The target was a BACON domain-containing protein from Phocaeicola: MTIHQDGKPADVITYGYIFTLRAVSGDDVVSTGGTVTYSVTSQKITYTNGSETSRSNIGWSASANVSWISAGTNSATVSENPTTSDRSGTITLTQNESGRKLSITVYQDRKVSVDIN

The starting binder was a 125-residue nanobody, numbered sequentially rather than by an antibody scheme: QVQLQESGGGLVQAGGSLRLSCAASGGTFKQYAMGWFRQAPGKEREFVAASSRRGGLRYYADSVRGRFTISRDNAKNTVYLEMNSLKPEDTAVYYCAASQDKKFDLDPTLEGAFWGQGTQVTVSS

This is the structural model for those sequences.
Amino acid sequence: MTIHQDGKPADVITYGYIFTLRAVSGDDVVSTGGTVTYSVTSQKITYTNGSETSRSNIGWSASANVSWISAGTNSATVSENPTTSDRSGTITLTQNESGRKLSITVYQDRKVSVDIN
Amino acid sequence: QVQLQESGGGLVQAGGSLRLSCAASGGTFKQYAMGWFRQAPGKEREFVAASSRRGGLRYYADSVRGRFTISRDNAKNTVYLEMNSLKPEDTAVYYCAASQDKKFDLDPTLEGAFWGQGTQVTVSS
Repeated sequence: MTIHQDGKPADVITYGYIFTLRAVSGDDVVSTGGTVTYSVTSQKITYTNGSETSRSNIGWSASANVSWISAGTNSATVSENPTTSDRSGTITLTQNESGRKLSITVYQDRKVSVDIN
Repeated sequence: QVQLQESGGGLVQAGGSLRLSCAASGGTFKQYAMGWFRQAPGKEREFVAASSRRGGLRYYADSVRGRFTISRDNAKNTVYLEMNSLKPEDTAVYYCAASQDKKFDLDPTLEGAFWGQGTQVTVSS
């Protein structure tokens, strides 16, 4: 416990974070591509001596681990799959300050479904 | 009206694995986005994982990402949750949910969602 110059105990300031998906919209992404829409709750909570004293929205960002997904603030564009192989990629949403992450994995079918049998 | 029945719960030691199943009947399973939620004693029900109608989008709560995998088999009208590297904090009743919208709202009080009865998962330390 830290004591102020006036002899009183210092306030203990701690932070909590909320980072959750509110909704993910879009249909399954077929070989021709599509759009995935997402919304989040992103908040920082200030606790003074263990009690919540304030709450505010904080920023976050979106990224993808593959070149064929372009992730933006509220949506991602999934490009056409020109190959004959199924593929997958992950959209990662990252909260500022806390580094908390949410993920949406996209499984995209191959361009051509050909019966070789 | 779709009916959902979970199975595969049980007692497992920390670090262990379980696979939950949720069988659907009484509706057209492939029309539904499917999800898993859980509720520990004294806590609110929370989102765990969800899958789009054909499994092309899958998403997870931060607490389980990298450890849990959702999948579905539309021919068997079943959605699965494979749970690996289980922790005591994963102890809860796990619920399967179905939503007809292309959007899967992650609020456990959603109108229009269909819920299973739940299956208990207990992870001992």

The site spanned strand residues Thr20 to Ser25, Val36 and Arg100 to Tyr107 of the target, together with its acidic loop, Gly26 to Val30. All structures and outcomes described here were computed, not measured.

In the starting design, the binder's CDR2 turn surrounded target Asp28, hydrogen-bonding to it through Ser52 and the backbone of Arg54, Gly55 and Gly56. Binder Leu57 and Tyr59 covered a hydrophobic patch, while CDR3 paired its backbone with target Arg22 and Val24. Each trial introduced mutations into the working design, the best binder found up to that point.

The first trial, Ser52→Arg/Arg54→Thr in CDR2, sharply reduced predicted binding. The variant could not be placed on the target with confidence. Ser52 had offered a small hydroxyl to target Asp28, while Arg54 had rested against that residue and formed a salt bridge with target Asp109. Arginine at 52 might seem a good partner for an acid, but it may have been too long for the turn. The loss at 54 could also have been responsible.

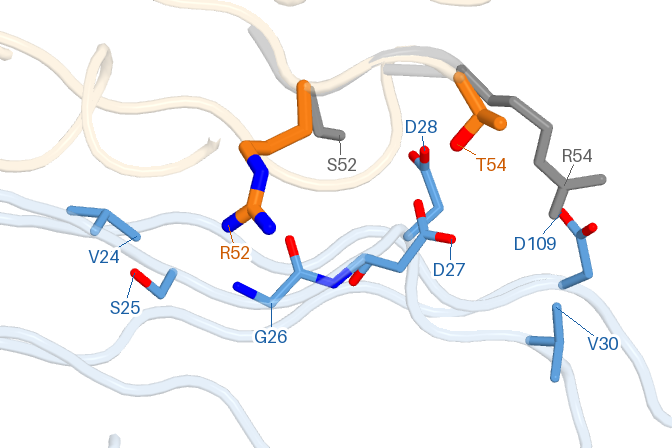
Ser52→Arg/Arg54→Thr on the earlier pose near target Asp27, Asp28 and Asp109, with old side chains gray, new ones orange and target residues blue. Only one of the repeated predictions is pictured each time, with dashes for its possible hydrogen bonds; a bond that most other predictions lack is treated as absent in the text.

Ser52→Trp/Tyr59→Asn/Phe104→Ile was far inferior by the score, and its position on the target was uncertain. It replaced the hydroxyl that bound target Asp28 with a bulky ring and removed the tyrosine covering target Leu21, Val24 and Ile104. It also altered the CDR3 residue paired with target Val24. Crowding and lost hydrophobic cover were both plausible causes.

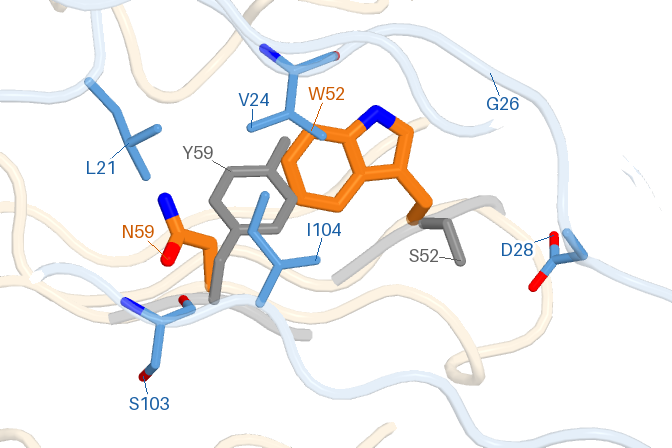
Ser52→Trp and Tyr59→Asn on the earlier pose, with target Leu21, Val24, Asp28 and Ile104.

The CDR2 combination Arg53→Asn/Leu57→Met/Arg58→Asn was expected to hurt badly. No reliable complex emerged. Arg53 had only grazed target Asp27 and Asp28, whereas Leu57 had lain against target Val36 and Val106. Arg58 had paired its backbone with target Thr105 and leaned on target Tyr107. Removing two positive charges near an acidic loop may have mattered, though the three effects could not be separated.

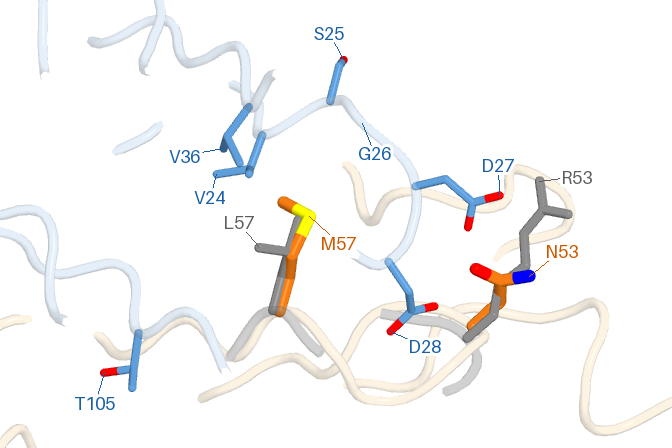
Arg53→Asn and Leu57→Met on the earlier pose, with target Asp27, Asp28 and Val36.

With Phe104→Ile alone, predicted binding was reduced. Isoleucine kept the backbone hydrogen bond to target Val24, but binder Ser52 and Gly56 lost their bonds to target Asp28, and framework Arg65 left target Lys101. These distant losses suggested that the phenylalanine helped to set how the binder sat.

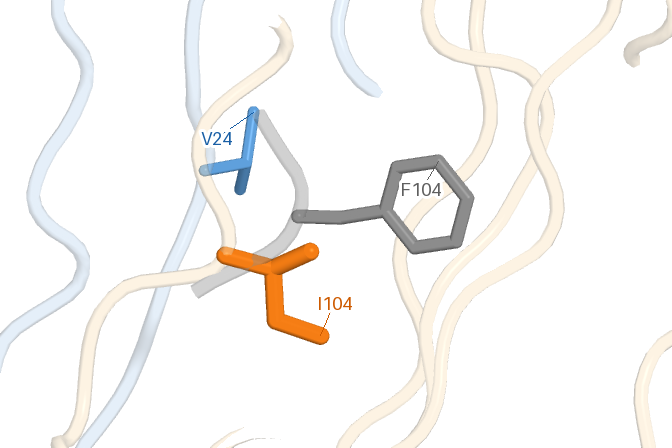
Phe104→Ile beside target Val24.

Lys103→Phe in CDR3 was expected to help, and it entered the working design. The lysine had touched target Ala23, while the phenylalanine made no lasting contact in this model. The contacts therefore did not explain the gain.

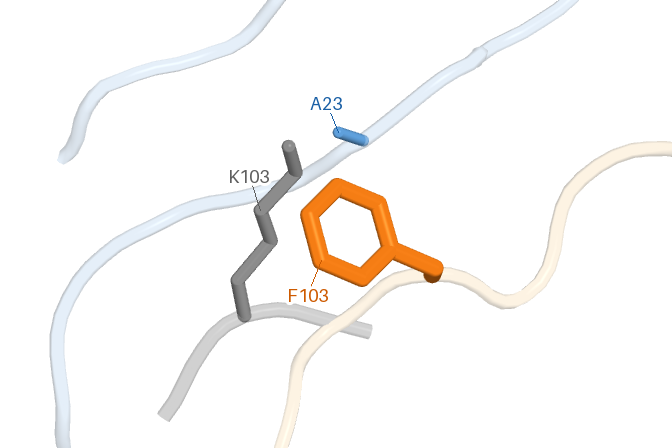
Lys103→Phe beside target Ala23, with the old binder laid onto the new pose.

Asp105→Phe, also in CDR3, proved far inferior by the score. The aspartate had only brushed target Arg22, yet the variant had no dependable placement. So slight a contact said little about the cause, although the ring may have fitted poorly among its existing loop neighbors.

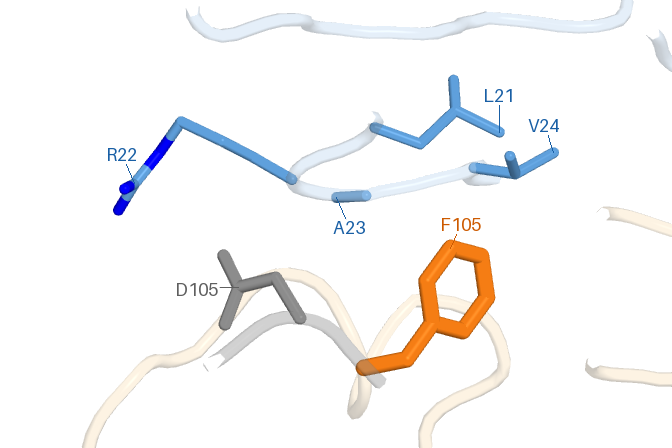
Asp105→Phe on the earlier pose, with target Leu21 to Val24.

For Asp105→Phe/Leu106→Ser/Asp107→Thr, predicted binding was improved, and all three mutations were carried forward. Phe105 lightly touched target Leu21 and Arg22. Ser106 formed a backbone hydrogen bond with target Arg22, a contact that Leu106 had made at the start but no longer held. Position 107 stayed clear of the target.

Elsewhere, framework Phe47 settled against target Leu21, Ser52 met target Gly26, and Arg53 paired its backbone with that glycine. The phenylalanine that had been costly alone was thus acceptable with changed neighbors, perhaps because they let the loop rearrange.

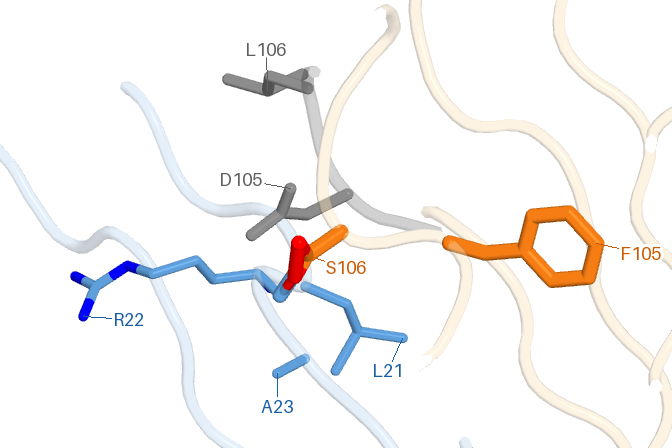
Asp105→Phe and Leu106→Ser near target Leu21, Arg22 and Ala23, with the old binder laid onto the new pose.

Arg53→Val in CDR2 was expected to hurt considerably. Arg53 by then held a salt bridge to target Asp27 as well as its bond to target Gly26, whereas valine merely skimmed target Asp28. The binder shifted, and its Ser52, Gly55 and Tyr59 lost contacts with target Gly26, Asp28 and Ser25, respectively. A long, positive side chain appeared to anchor this part of the interface.

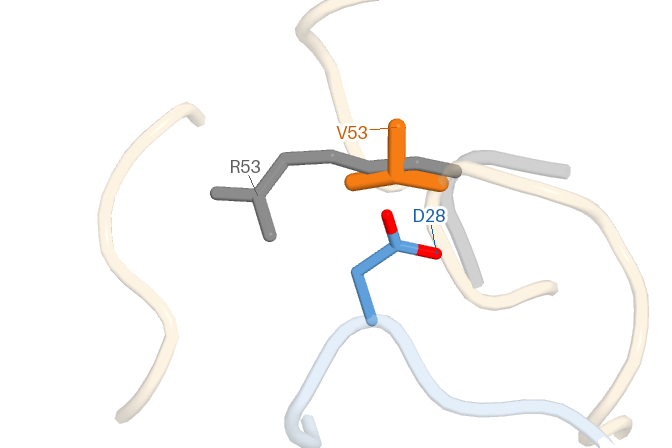
Arg53→Val beside target Asp28, with the old binder laid onto the new pose.

Ser52→Tyr/Arg53→Tyr greatly reduced predicted binding. The modelled complex was no longer trustworthy. Ser52 had nestled against target Gly26 and Asp28, and tyrosine carries its hydroxyl much farther from the backbone. At 53, it could not replace the salt bridge to target Asp27. Both changes resembled earlier unfavorable variants that enlarged 52 or neutralized 53.

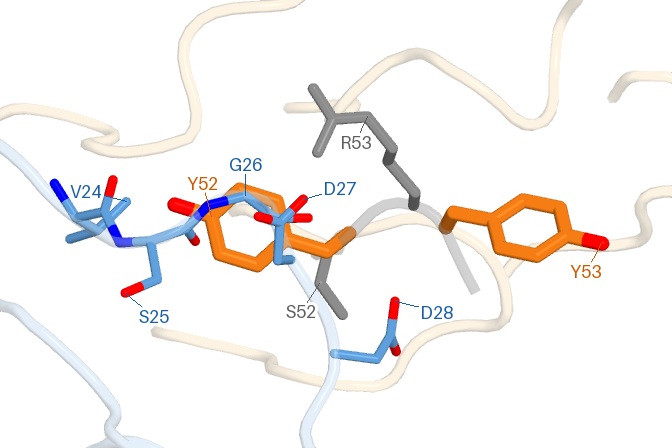
Ser52→Tyr/Arg53→Tyr on the earlier pose, with target Gly26, Asp27 and Asp28.

By the score, Arg54→Lys/Gly56→Ala was much inferior. The backbone at both positions switched its hydrogen bonds from target Asp28 to Asp27, and binder Ser52 followed. Ala56 retained the pairing with target Tyr107, but Phe47 lost target Leu21 and Ser52 lost target Gly26. Although both mutations were conservative, the turn now held the neighboring aspartate. Glycine permits backbone angles that alanine resists, which offered one possible explanation.

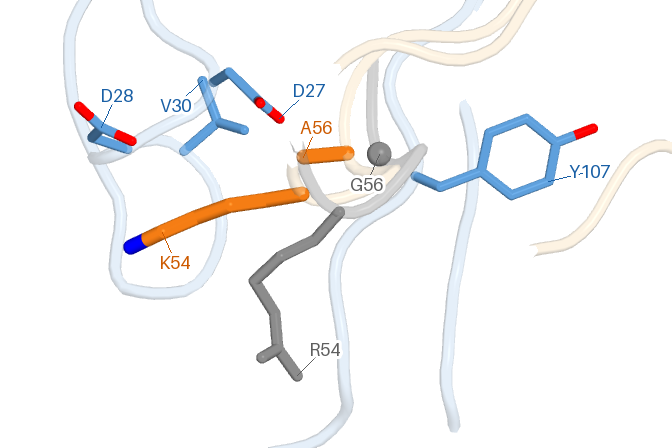
Arg54→Lys/Gly56→Ala with target Asp27, Asp28, Val30 and Tyr107.

Predicted binding fell steeply with Arg58→Ala in CDR2. No convincing arrangement of the complex remained. Alanine could in principle keep the backbone bond to target Thr105, but it lacked the reach to lie against target Tyr107. Arginine's long, flat-ended side chain suits an aromatic ring, and this single mutation suggested that the contact mattered.

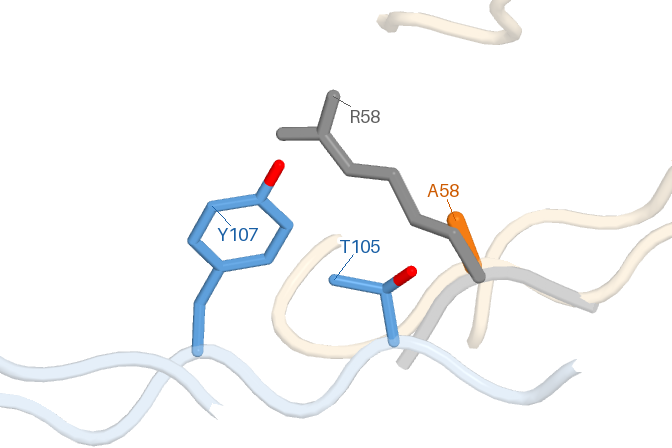
Arg58→Ala on the earlier pose, with target Thr105 and Tyr107.

Leu57→Met/Phe104→Ile was expected to hurt severely, leaving the binder without a well-defined placement. Leu57 had fitted against target Val36 and Val106, where a flexible, unbranched methionine might sit less snugly. However, isoleucine at 104, the position paired with target Val24, had already been unfavorable alone, so the methionine's share was uncertain.

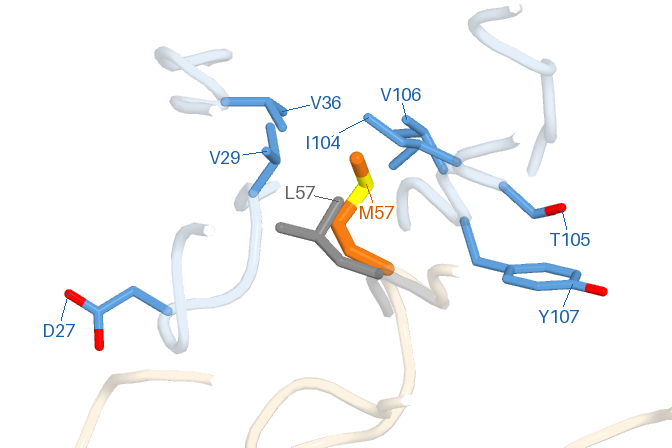
Leu57→Met on the earlier pose, with target Val36 and Val106.

Tyr59→Glu/Phe104→Ile was likewise far inferior by the score. Its binding mode could not be established. Tyr59 had covered target Leu21, Val24 and Ile104 while hydrogen-bonding to the backbone of target Ser25. Glutamate would bring a charge onto that nonpolar surface, a likely penalty, though the change at 104 again clouded the attribution.

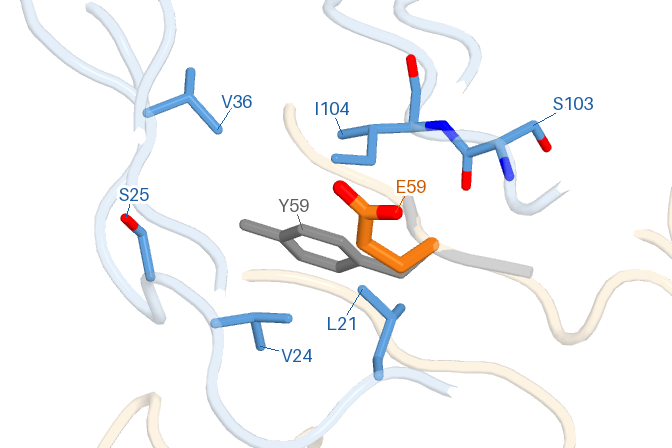
Tyr59→Glu on the earlier pose, with target Leu21, Val24, Ser25 and Ile104.

Gln31→Asp/Glu111→Asp, in CDR1 and CDR3, improved predicted binding and became part of the working design. Neither position made sustained contact with the target before or after. Binder Arg53 nevertheless gained a further hydrogen bond and closer packing with target Gly26. Any benefit was presumably indirect, and neither mutation could be credited alone.

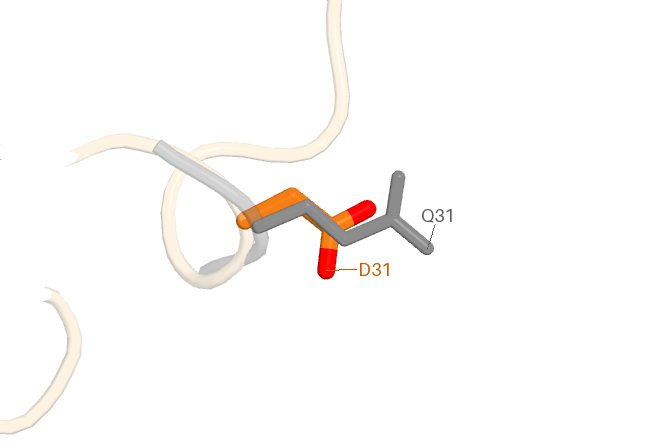
Gln31→Asp, with no target residue near enough to be drawn.

Gly55→Trp in the CDR2 turn was expected to do substantial harm. The glycine's backbone bond to target Asp28 gave way to simple packing by the tryptophan, and the binder moved. Framework Tyr60 and Asp62 gained contacts with target Tyr107 and Ser103, respectively. However, Phe47 lost target Leu21, and Ser52 and Arg53 lost contacts with target Gly26. The turn seemed to need glycine's small size or conformational freedom.

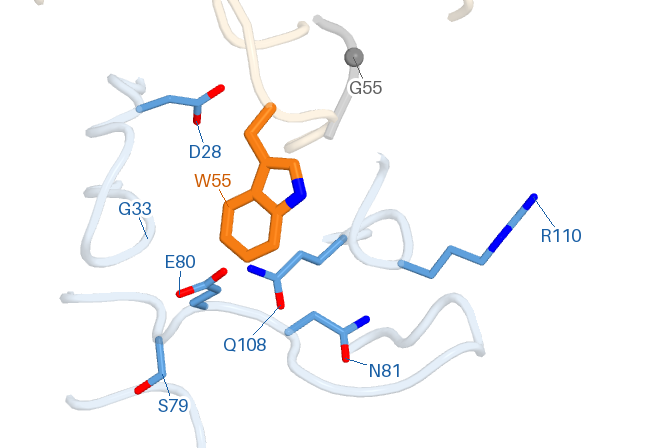
Gly55→Trp with target Asp28, Gln108 and Arg110, with the old binder laid onto the new pose.

Under Leu57→Ala/Asp101→Tyr/Phe103→Tyr, predicted binding was greatly reduced, and no credible complex was obtained. Alanine removed most of the side chain that had met target Val36 and Val106. In CDR3, Asp101 had only skirted target Gly26, but Phe103 by now lay against target Val24 and paired with its backbone. A cavity at 57 was a reasonable suspect, although either tyrosine might also have disturbed the loop.

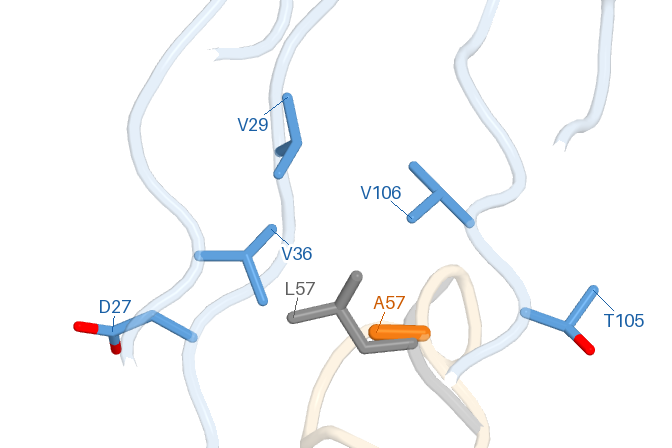
Leu57→Ala on the earlier pose, with target Val36, Thr105 and Val106.

The best design overall carried Gln31→Asp/Lys103→Phe/Asp105→Phe/Leu106→Ser/Asp107→Thr/Glu111→Asp. It was far superior to the start by the score, and its interface was modelled with confidence.

Its sequence was: QVQLQESGGGLVQAGGSLRLSCAASGGTFKDYAMGWFRQAPGKEREFVAASSRRGGLRYYADSVRGRFTISRDNAKNTVYLEMNSLKPEDTAVYYCAASQDKFFFSTPTLDGAFWGQGTQVTVSS

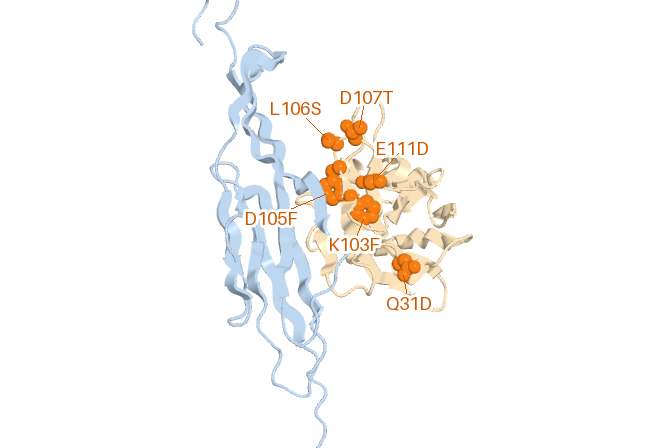
The whole final complex, with the target pale blue, the binder pale orange and side chains that differ from the start as orange spheres.

Against this target, the predictions favored leaving CDR2 intact. The acidic loop was best met by a small hydroxyl at binder position 52, arginine at 53 for target Asp27, and an Arg54, Gly55 and Gly56 turn whose backbone held target Asp28. The strands called for a branched hydrophobe at 57 against target Val36 and Val106, arginine at 58 against target Tyr107, and tyrosine at 59 over target Leu21, Val24 and Ile104. Single mutations supported this picture at 53, 55 and 58, while the rest came from combinations. The framework also contributed, with Phe47 on target Leu21 and Tyr60, Asp62 and Arg65 along target Arg100, Lys101 and Ser103.

In CDR3, the predictions favored phenylalanines at 103 and 105, the latter accompanied by Ser106 and Thr107. In the final model these two rings lay on target Leu21, Arg22 and Val24, and their backbones had taken over the strand pairing first made by binder residues 104 and 106. The changes to avoid were bulk at 52 or 55, loss of arginine at 53 or 58, small or polar replacements at 57 and 59, isoleucine at 104, and phenylalanine at 105 without its accompanying changes.